The target was the predicted RNA binding protein YcfA, a bacterial member of the HicA-like mRNA interferase family with a dsRBD-like fold.

Target sequence: MSPKRPTETPKEVIRRLLADGWTERRGKGDHRNFVKPGHGVVTVDTGVREIPIGTLRNIYRVAGWPW

Starting nanobody binder, numbered sequentially along the chain: QVQLQESGGGLVQAGGSLRLSCAASGSISNILFMGWYRQAPGKEREFVAGIDDIGRINYADSVKGRFTISRDNDTVYLQMNSLKPEDTAVYYCAAYLVDESDGGEFRQYWGQGTQVTVSS

Backbone model:
């Protein structure tokens, strides 16, 4: 049985990205783009209260964080 | 209008120390993160150290044990010990904060940079 995965807010994810050396590049509005040399782009939708679990898993994959 | 102002750069011999400061000023309501990046000639800008609004600290592997980041309100510091020629770069302060005059959204802000040169 798969464990329940708690969701995270956009602010929590952004805080972790910044602490992991990601920086925000270009963009206005709710979709914020983060980059780090040697990685793909992480986009965070700041217009939602909680990031959908499938989107969060993809963020973790691109960021190289253990799920 | 938010501004980040770095200070403390300079020329130092290998093994020496420098302390960088970065003060954020302006219509600031919230600072989620402050940190330091550096860029040497011909290289990409790289993360050095950062501290977030809940006190979590992270360092690049190349500086762990030698550099210490700290924060006092809207000012972040970088104490750099045991400096090596490889640390030569322009050091940039970065902050992810809300400028009250800019609609209440978090944004990335950068300082102008301060040169650190470590001679052998």
């Amino acid at each position: 049985m798969s464990p329940k995965r708690p969701t995270e807010t956009p602010k929590e994810v952004i805080r972790r990205l910044l602490a992991d050396g990601w920086t925000e590049r270009r963009g206005k509005g709710d979709h914020r783009n983060f980059v780090k040399p040697g990685h793909g782009v992480v986009t965070v939708d700041t217009g939602v209260r909680e990031i959908p679990i499938g989107t969060l898993r993809n963020i973790y994959r691109v960021a190289g964080w253990p799920w | 209008q938010v501004q980040l102002q770095e200070s403390g750069g300079g020329l130092v011999q290998a093994g020496g120390s420098l302390r960088l400061s970065c003060a954020a000023s302006g219509s600031i309501s919230n600072i989620l993160f402050m940190g330091w990046y550096r860029q040497a000639p011909g290289k990409e800008r790289e993360f050095v150290a950062g501290i977030d609004d809940i006190g979590r600290i992270n360092y690049a592997d190349s500086v762990k044990g030698r550099f210490t980041i700290s924060r006092d309100n809207d000012t972040v510091y970088l104490q750099m010990n045991s400096l090596k020629p490889e640390d030569t770069a322009v050091y940039y302060c970065a902050a992810y904060l809300v400028d009250e005059s800019d609609g209440g959204e978090f944004r990335q802000y950068w300082g102008q940079g301060t040169q650190v040169t470590v001679s052998s």

All structures and effects on binding described here were predicted by computer, and none was measured.

Q108F, in the binder's CDR3, was favored by the calculation. The glutamine had hydrogen-bonded with target loop residue E24. The phenylalanine lay against target T23 and E24 and also reached L18 on the target's helix, while binder F33 lost touch with target A19. Covering the nonpolar L18 with a broad ring was probably worth more than the glutamine's polar contacts. This mutant became the template.

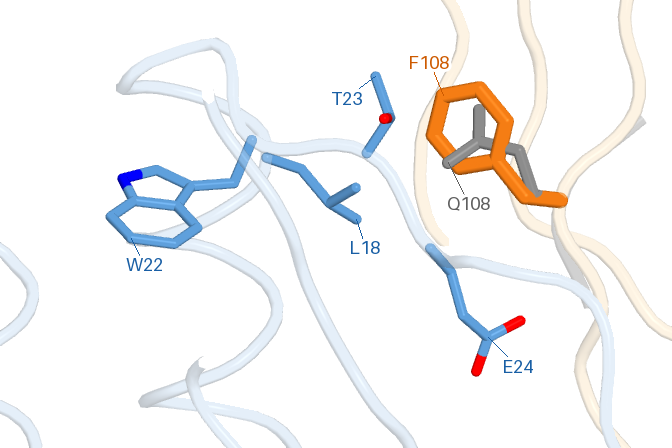
Q108F beside target L18, W22, T23 and E24, with the old side chain in gray, the new one in orange and target residues in blue. The close-ups each come from a single predicted structure, whose polar contacts are dashed; only those that persist from model to model count as bonds in the text.

With F108L, computed binding went down. Leucine still met target T23 and E24 but no longer reached L18, and a restored contact between binder F33 and target A19 did not compensate. Being hydrophobic was apparently not enough here without the ring's reach. The template kept F108.

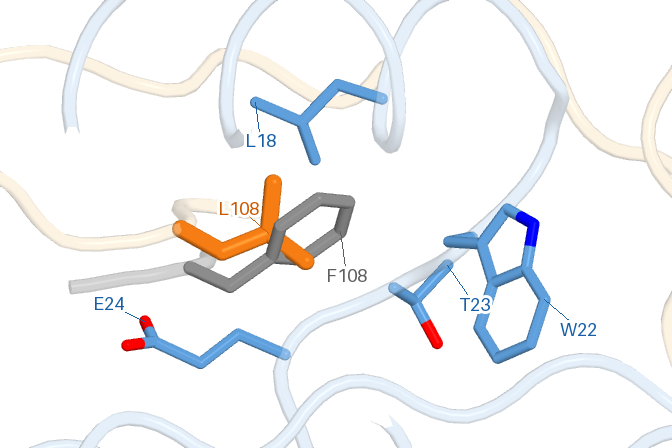
F108L with target L18, W22, T23 and E24.

The mutant combining F33L in CDR1 with N58M in CDR2 scored far below the template. Binder F33 had rested on target L18 and binder N58 on target A19, neighbors on the helix. The mutant could not be placed reliably on the target, so its contacts were unknown. Either change could have been responsible, and both were dropped.

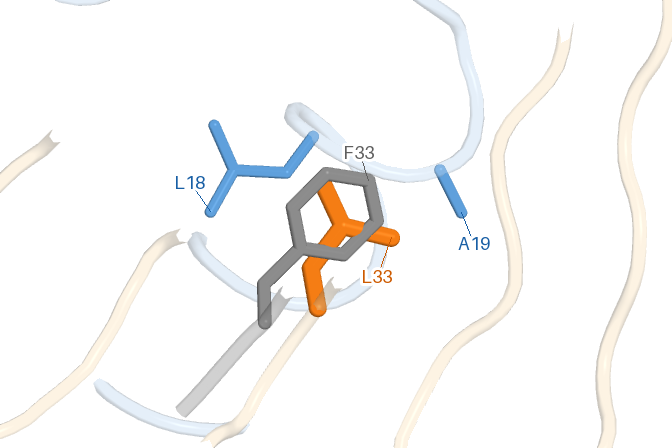
F33L with target L18 and A19.

F108R was strongly disfavored by the calculation. The arginine formed a salt bridge with target E24 but gave up the ring's contacts with L18 and T23, and the binder shifted. New links appeared from binder E44 to target R25 and from binder N58 to target D20. However, binder Y96 left target I14, binder E44 left target P37, and binder Y37 lost its hydrogen bond to the target W22 backbone. Charge pairing seemed a poor substitute for nonpolar packing, and F108 stayed.

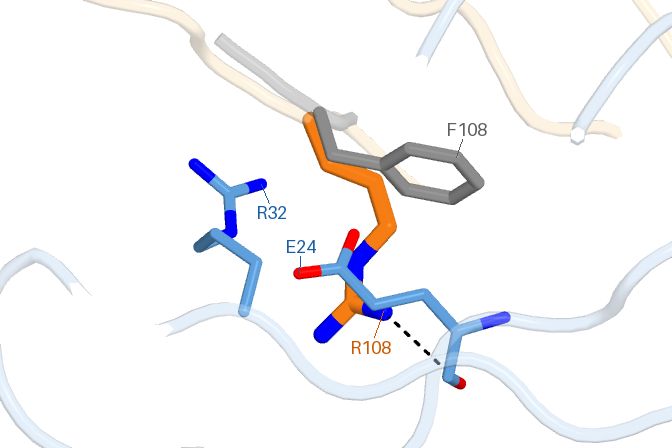
F108R with target E24 and R32, the old binder laid onto the new pose.

Computed binding went down sharply for F33Y together with F108P. Binder Y33 still lay on target L18, but the proline only grazed target E24 and R32. The binder moved, again losing its contacts with target I14, W22 and P37, while binder E105 came close to the like-charged target D30. Proline removes the ring and constrains the backbone, which may have disturbed CDR3, but its effect could not be separated from the tyrosine's. Neither change was kept.

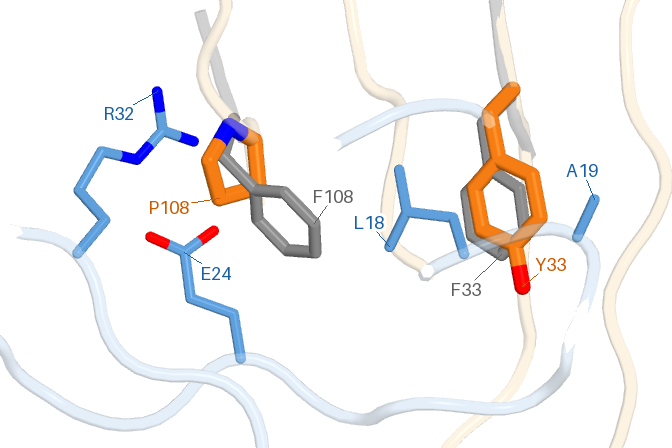
F108P and F33Y with target L18, A19, E24 and R32, the old binder laid onto the new pose.

F108T on its own scored far below the template and was set aside. No dependable binding arrangement was predicted. Threonine is short and partly polar, so it was presumably unable to span target L18, T23 and E24 as the phenylalanine had.

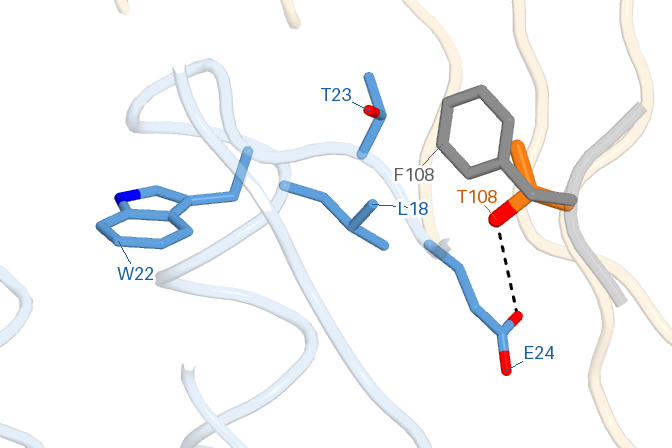
F108T with target L18, W22, T23 and E24.

The calculation strongly disfavored Y96G, in CDR3. The tyrosine had packed against I14 and L18 on the target's helix and against E24 in its loop, also hydrogen-bonding to E24. With glycine, the binder's position became uncertain. Removing the side chain probably emptied a central part of the interface, and the template retained Y96.

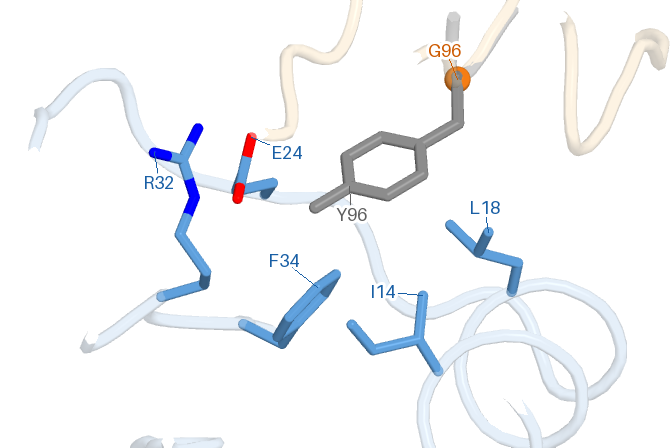
Y96G with target I14, L18, E24, R32 and F34, the mutant laid onto the template's pose.

F33I paired with the CDR2 change R56K sent computed binding far down. In the template, binder F33 covered target L18, and binder R56 sat near the like-charged target R15. Lysine preserved that positive charge, while isoleucine replaced a flat ring with a smaller, branched group. The predicted complex was too uncertain to show which mattered, and the pair was discarded.

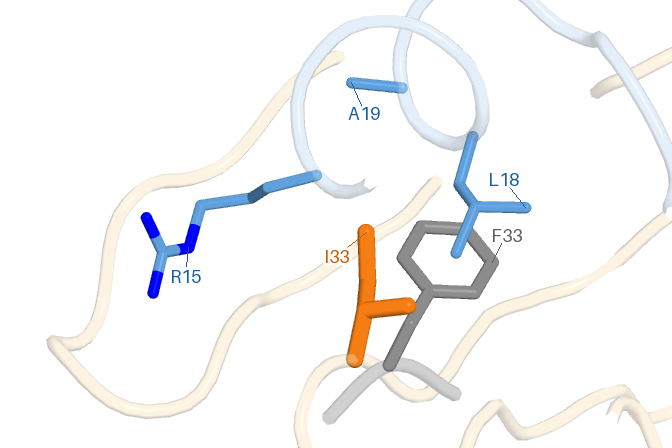
F33I with target R15, L18 and A19.

Y96K scored far below the template. Lysine could in principle have paired with target E24, but no trustworthy complex emerged. A flexible, charged chain was likely a poor replacement for a ring lying on the hydrophobic target residues I14 and L18. Y96 remained.

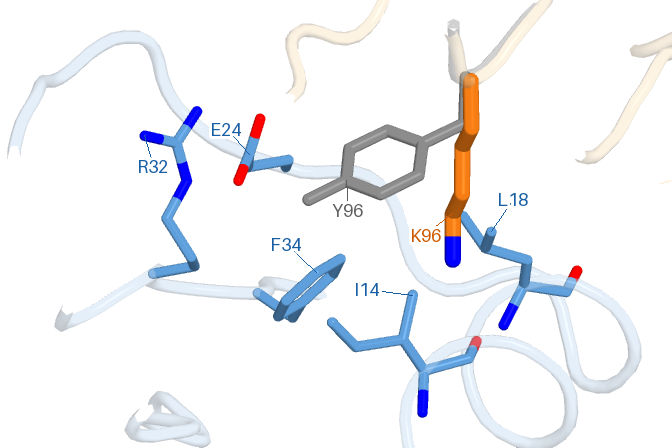
Y96K with target I14, L18, E24, R32 and F34, the mutant laid onto the template's pose.

The combination of N58K and F108L was disfavored by the calculation. Binder K58 kept the contact with target A19 and added a salt bridge to target D20. Binder L108 touched target T23 and E24, with a backbone hydrogen bond to E24, but again missed L18. Since F108L alone had also lowered computed binding, the lysine was not shown to be harmful, only unable to rescue the mutant. The template was unchanged.

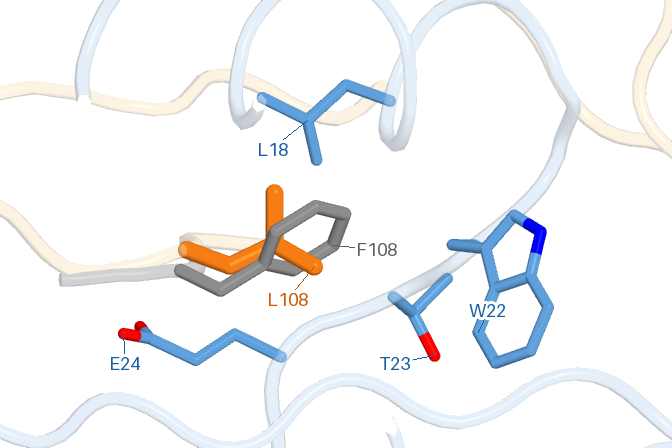
F108L with target L18, W22, T23 and E24.

For D53E, in CDR2, computed binding went down. The glutamate preserved the aspartate's salt bridge with target R15 and added packing against it. Elsewhere, binder L32 lost contact with target R15 and binder F106 with target K11. The shorter acid may have held the arginine in a way that better suited its neighbors, and D53 was retained.

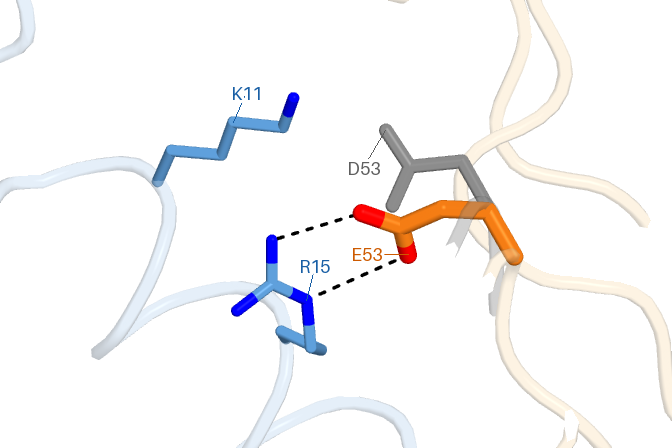
D53E with target K11 and R15.

R56W in CDR2 together with R107H in CDR3 scored above the template. Each binder arginine had been close to a target arginine, R56 to R15 and R107 to R32. The tryptophan made no lasting target contact, while the histidine exchanged a hydrogen bond to the target G27 backbone for one to target R32. Binder I54 also gained packing on target R15, and binder N58 a hydrogen bond to the target A19 backbone. Relief of charge repulsion was a plausible cause, although neither change could be credited alone. Both entered the template.

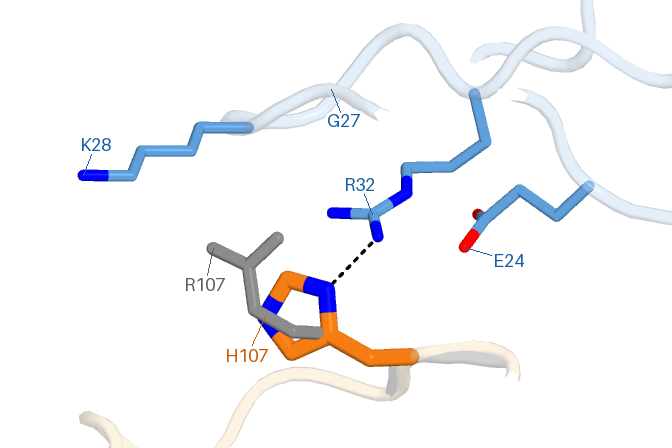
R107H with target E24, G27, K28 and R32.

Y96F was strongly disfavored by the calculation. Although only a hydroxyl was removed, the mutant had no well-defined position on the target. That group had presumably supplied the hydrogen bond to target E24. Taken with the glycine and lysine mutants, this suggested that the site needed the whole tyrosine, both ring and polar tip, and the template kept it.

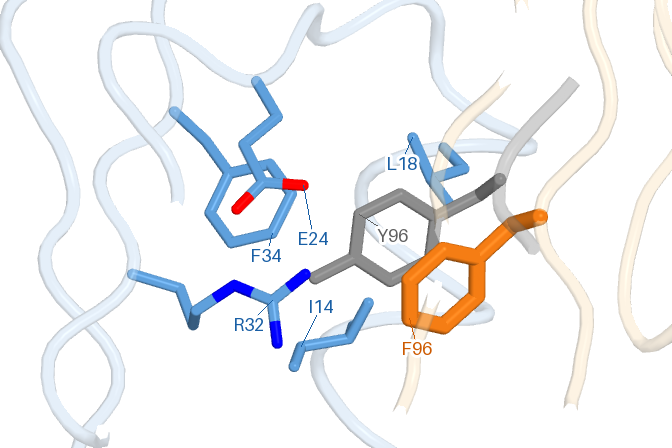
Y96F with target I14, L18, E24, R32 and F34, the mutant laid onto the template's pose.

Computed binding went up with D52Q, in CDR2. The aspartate had made only marginal contact with target R15. The longer glutamine packed against R15 and hydrogen-bonded to its side chain and backbone, and binder W56 now rested on it too. A closer fit around this arginine seemed to outweigh the loss of hydrogen bonds from binder Y37 and N58 to the backbone of target G21 and A19, respectively. Binder Y96 also lost its hydrogen bond to target E24, so that bond alone could not explain the preference for tyrosine. This mutant became the template.

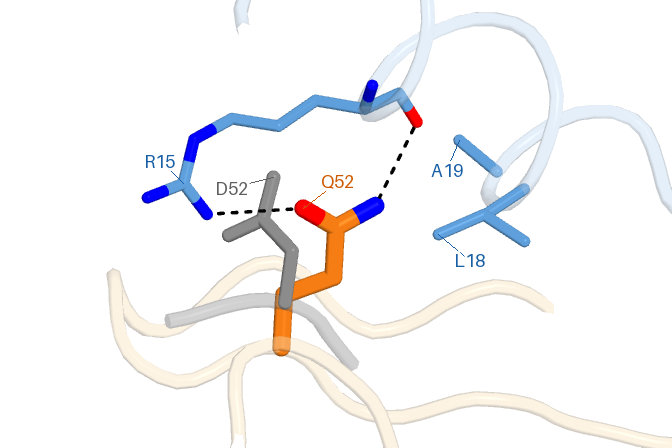
D52Q with target R15, L18 and A19.

F33I by itself scored far below the template. The isoleucine still touched target L18, and binder Y96 even regained its hydrogen bond to target E24, so the contacts did not explain the drop. The phenylalanine's size and flat shape may have fitted L18 better or supported the surrounding binder loops. F33 stayed.

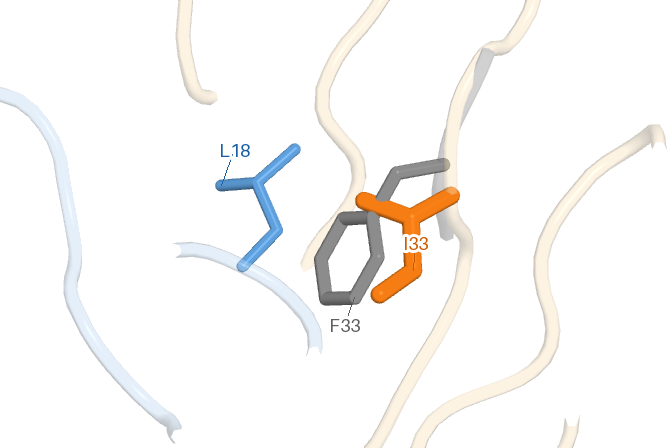
F33I with target L18.

Q52I left computed binding about level. Isoleucine gave up the glutamine's hydrogen bonds to target R15 but packed along target R15, L18 and A19. Binder W56 gained contact with target R16, and binder Y37 and N58 recovered their hydrogen bonds to the target backbone, though N58 lost its packing on A19. The polar and nonpolar contacts apparently balanced, suggesting that close contact with the helix mattered more than a particular bond. The template kept Q52.

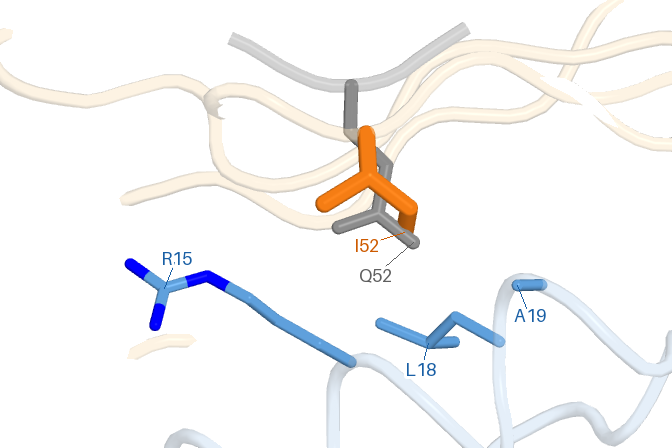
Q52I with target R15, L18 and A19.

The calculation strongly disfavored F33Y combined with F108T. Both phenylalanines had packed on target L18, and neither replacement held a consistent contact with the target. The backbone hydrogen bond from binder F106 to target R32 also disappeared. F108T alone had been very damaging in an earlier template, so the tyrosine's share remained unknown. Neither change was carried forward.

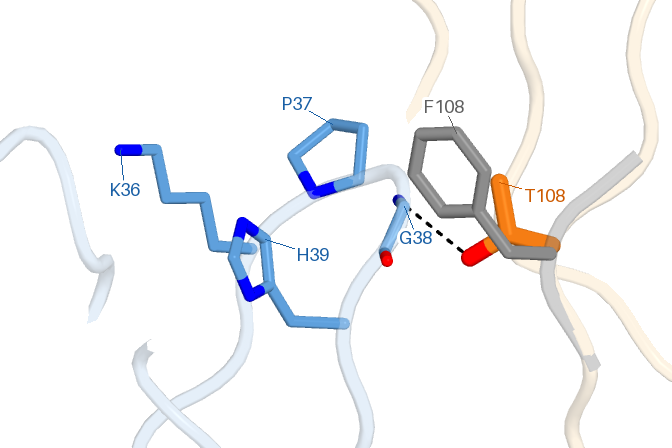
F108T with target K36, P37, G38 and H39, the old binder laid onto the new pose.

The best design carried D52Q, R56W, R107H and Q108F. It scored far above the starting nanobody, and its interface was predicted with confidence.

Final sequence: QVQLQESGGGLVQAGGSLRLSCAASGSISNILFMGWYRQAPGKEREFVAGIQDIGWINYADSVKGRFTISRDNDTVYLQMNSLKPEDTAVYYCAAYLVDESDGGEFHFYWGQGTQVTVSS

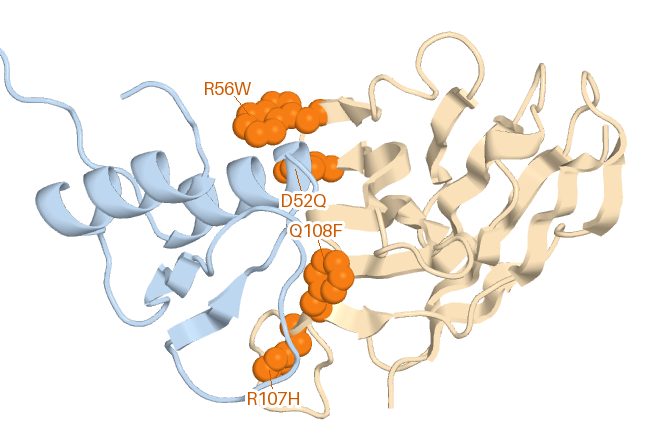
The whole final complex, with the target in pale blue, the binder in pale orange and the side chains that differ from the start as orange spheres.

Overall, the predictions favored aromatic side chains around target L18. Binder F33 covered it, F108 linked it to target T23 and E24, and Y96 spanned it and target I14. Every replacement tried for these residues scored lower, including hydrophobic ones, and position 96 preferred tyrosine even to phenylalanine. Binder framework residues supported this patch, with Y37 and W110 on target T23, F47 on target G21 and E44 on target P37.

Around target R15, the calculation favored a short acid at binder position 53 and a side chain at 52 that lay closely along the helix, with glutamine and isoleucine doing about equally well. At target R32, the best design had a salt bridge from binder E105 and a backbone hydrogen bond from binder F106. Tryptophan at 56 and histidine at 107 were favored as a pair over arginines, which argued against placing positive charge beside target R15 and R32. The predictions weighed most heavily against shrinking the aromatic residues around target L18 or trading them for charged side chains, even where a new salt bridge formed.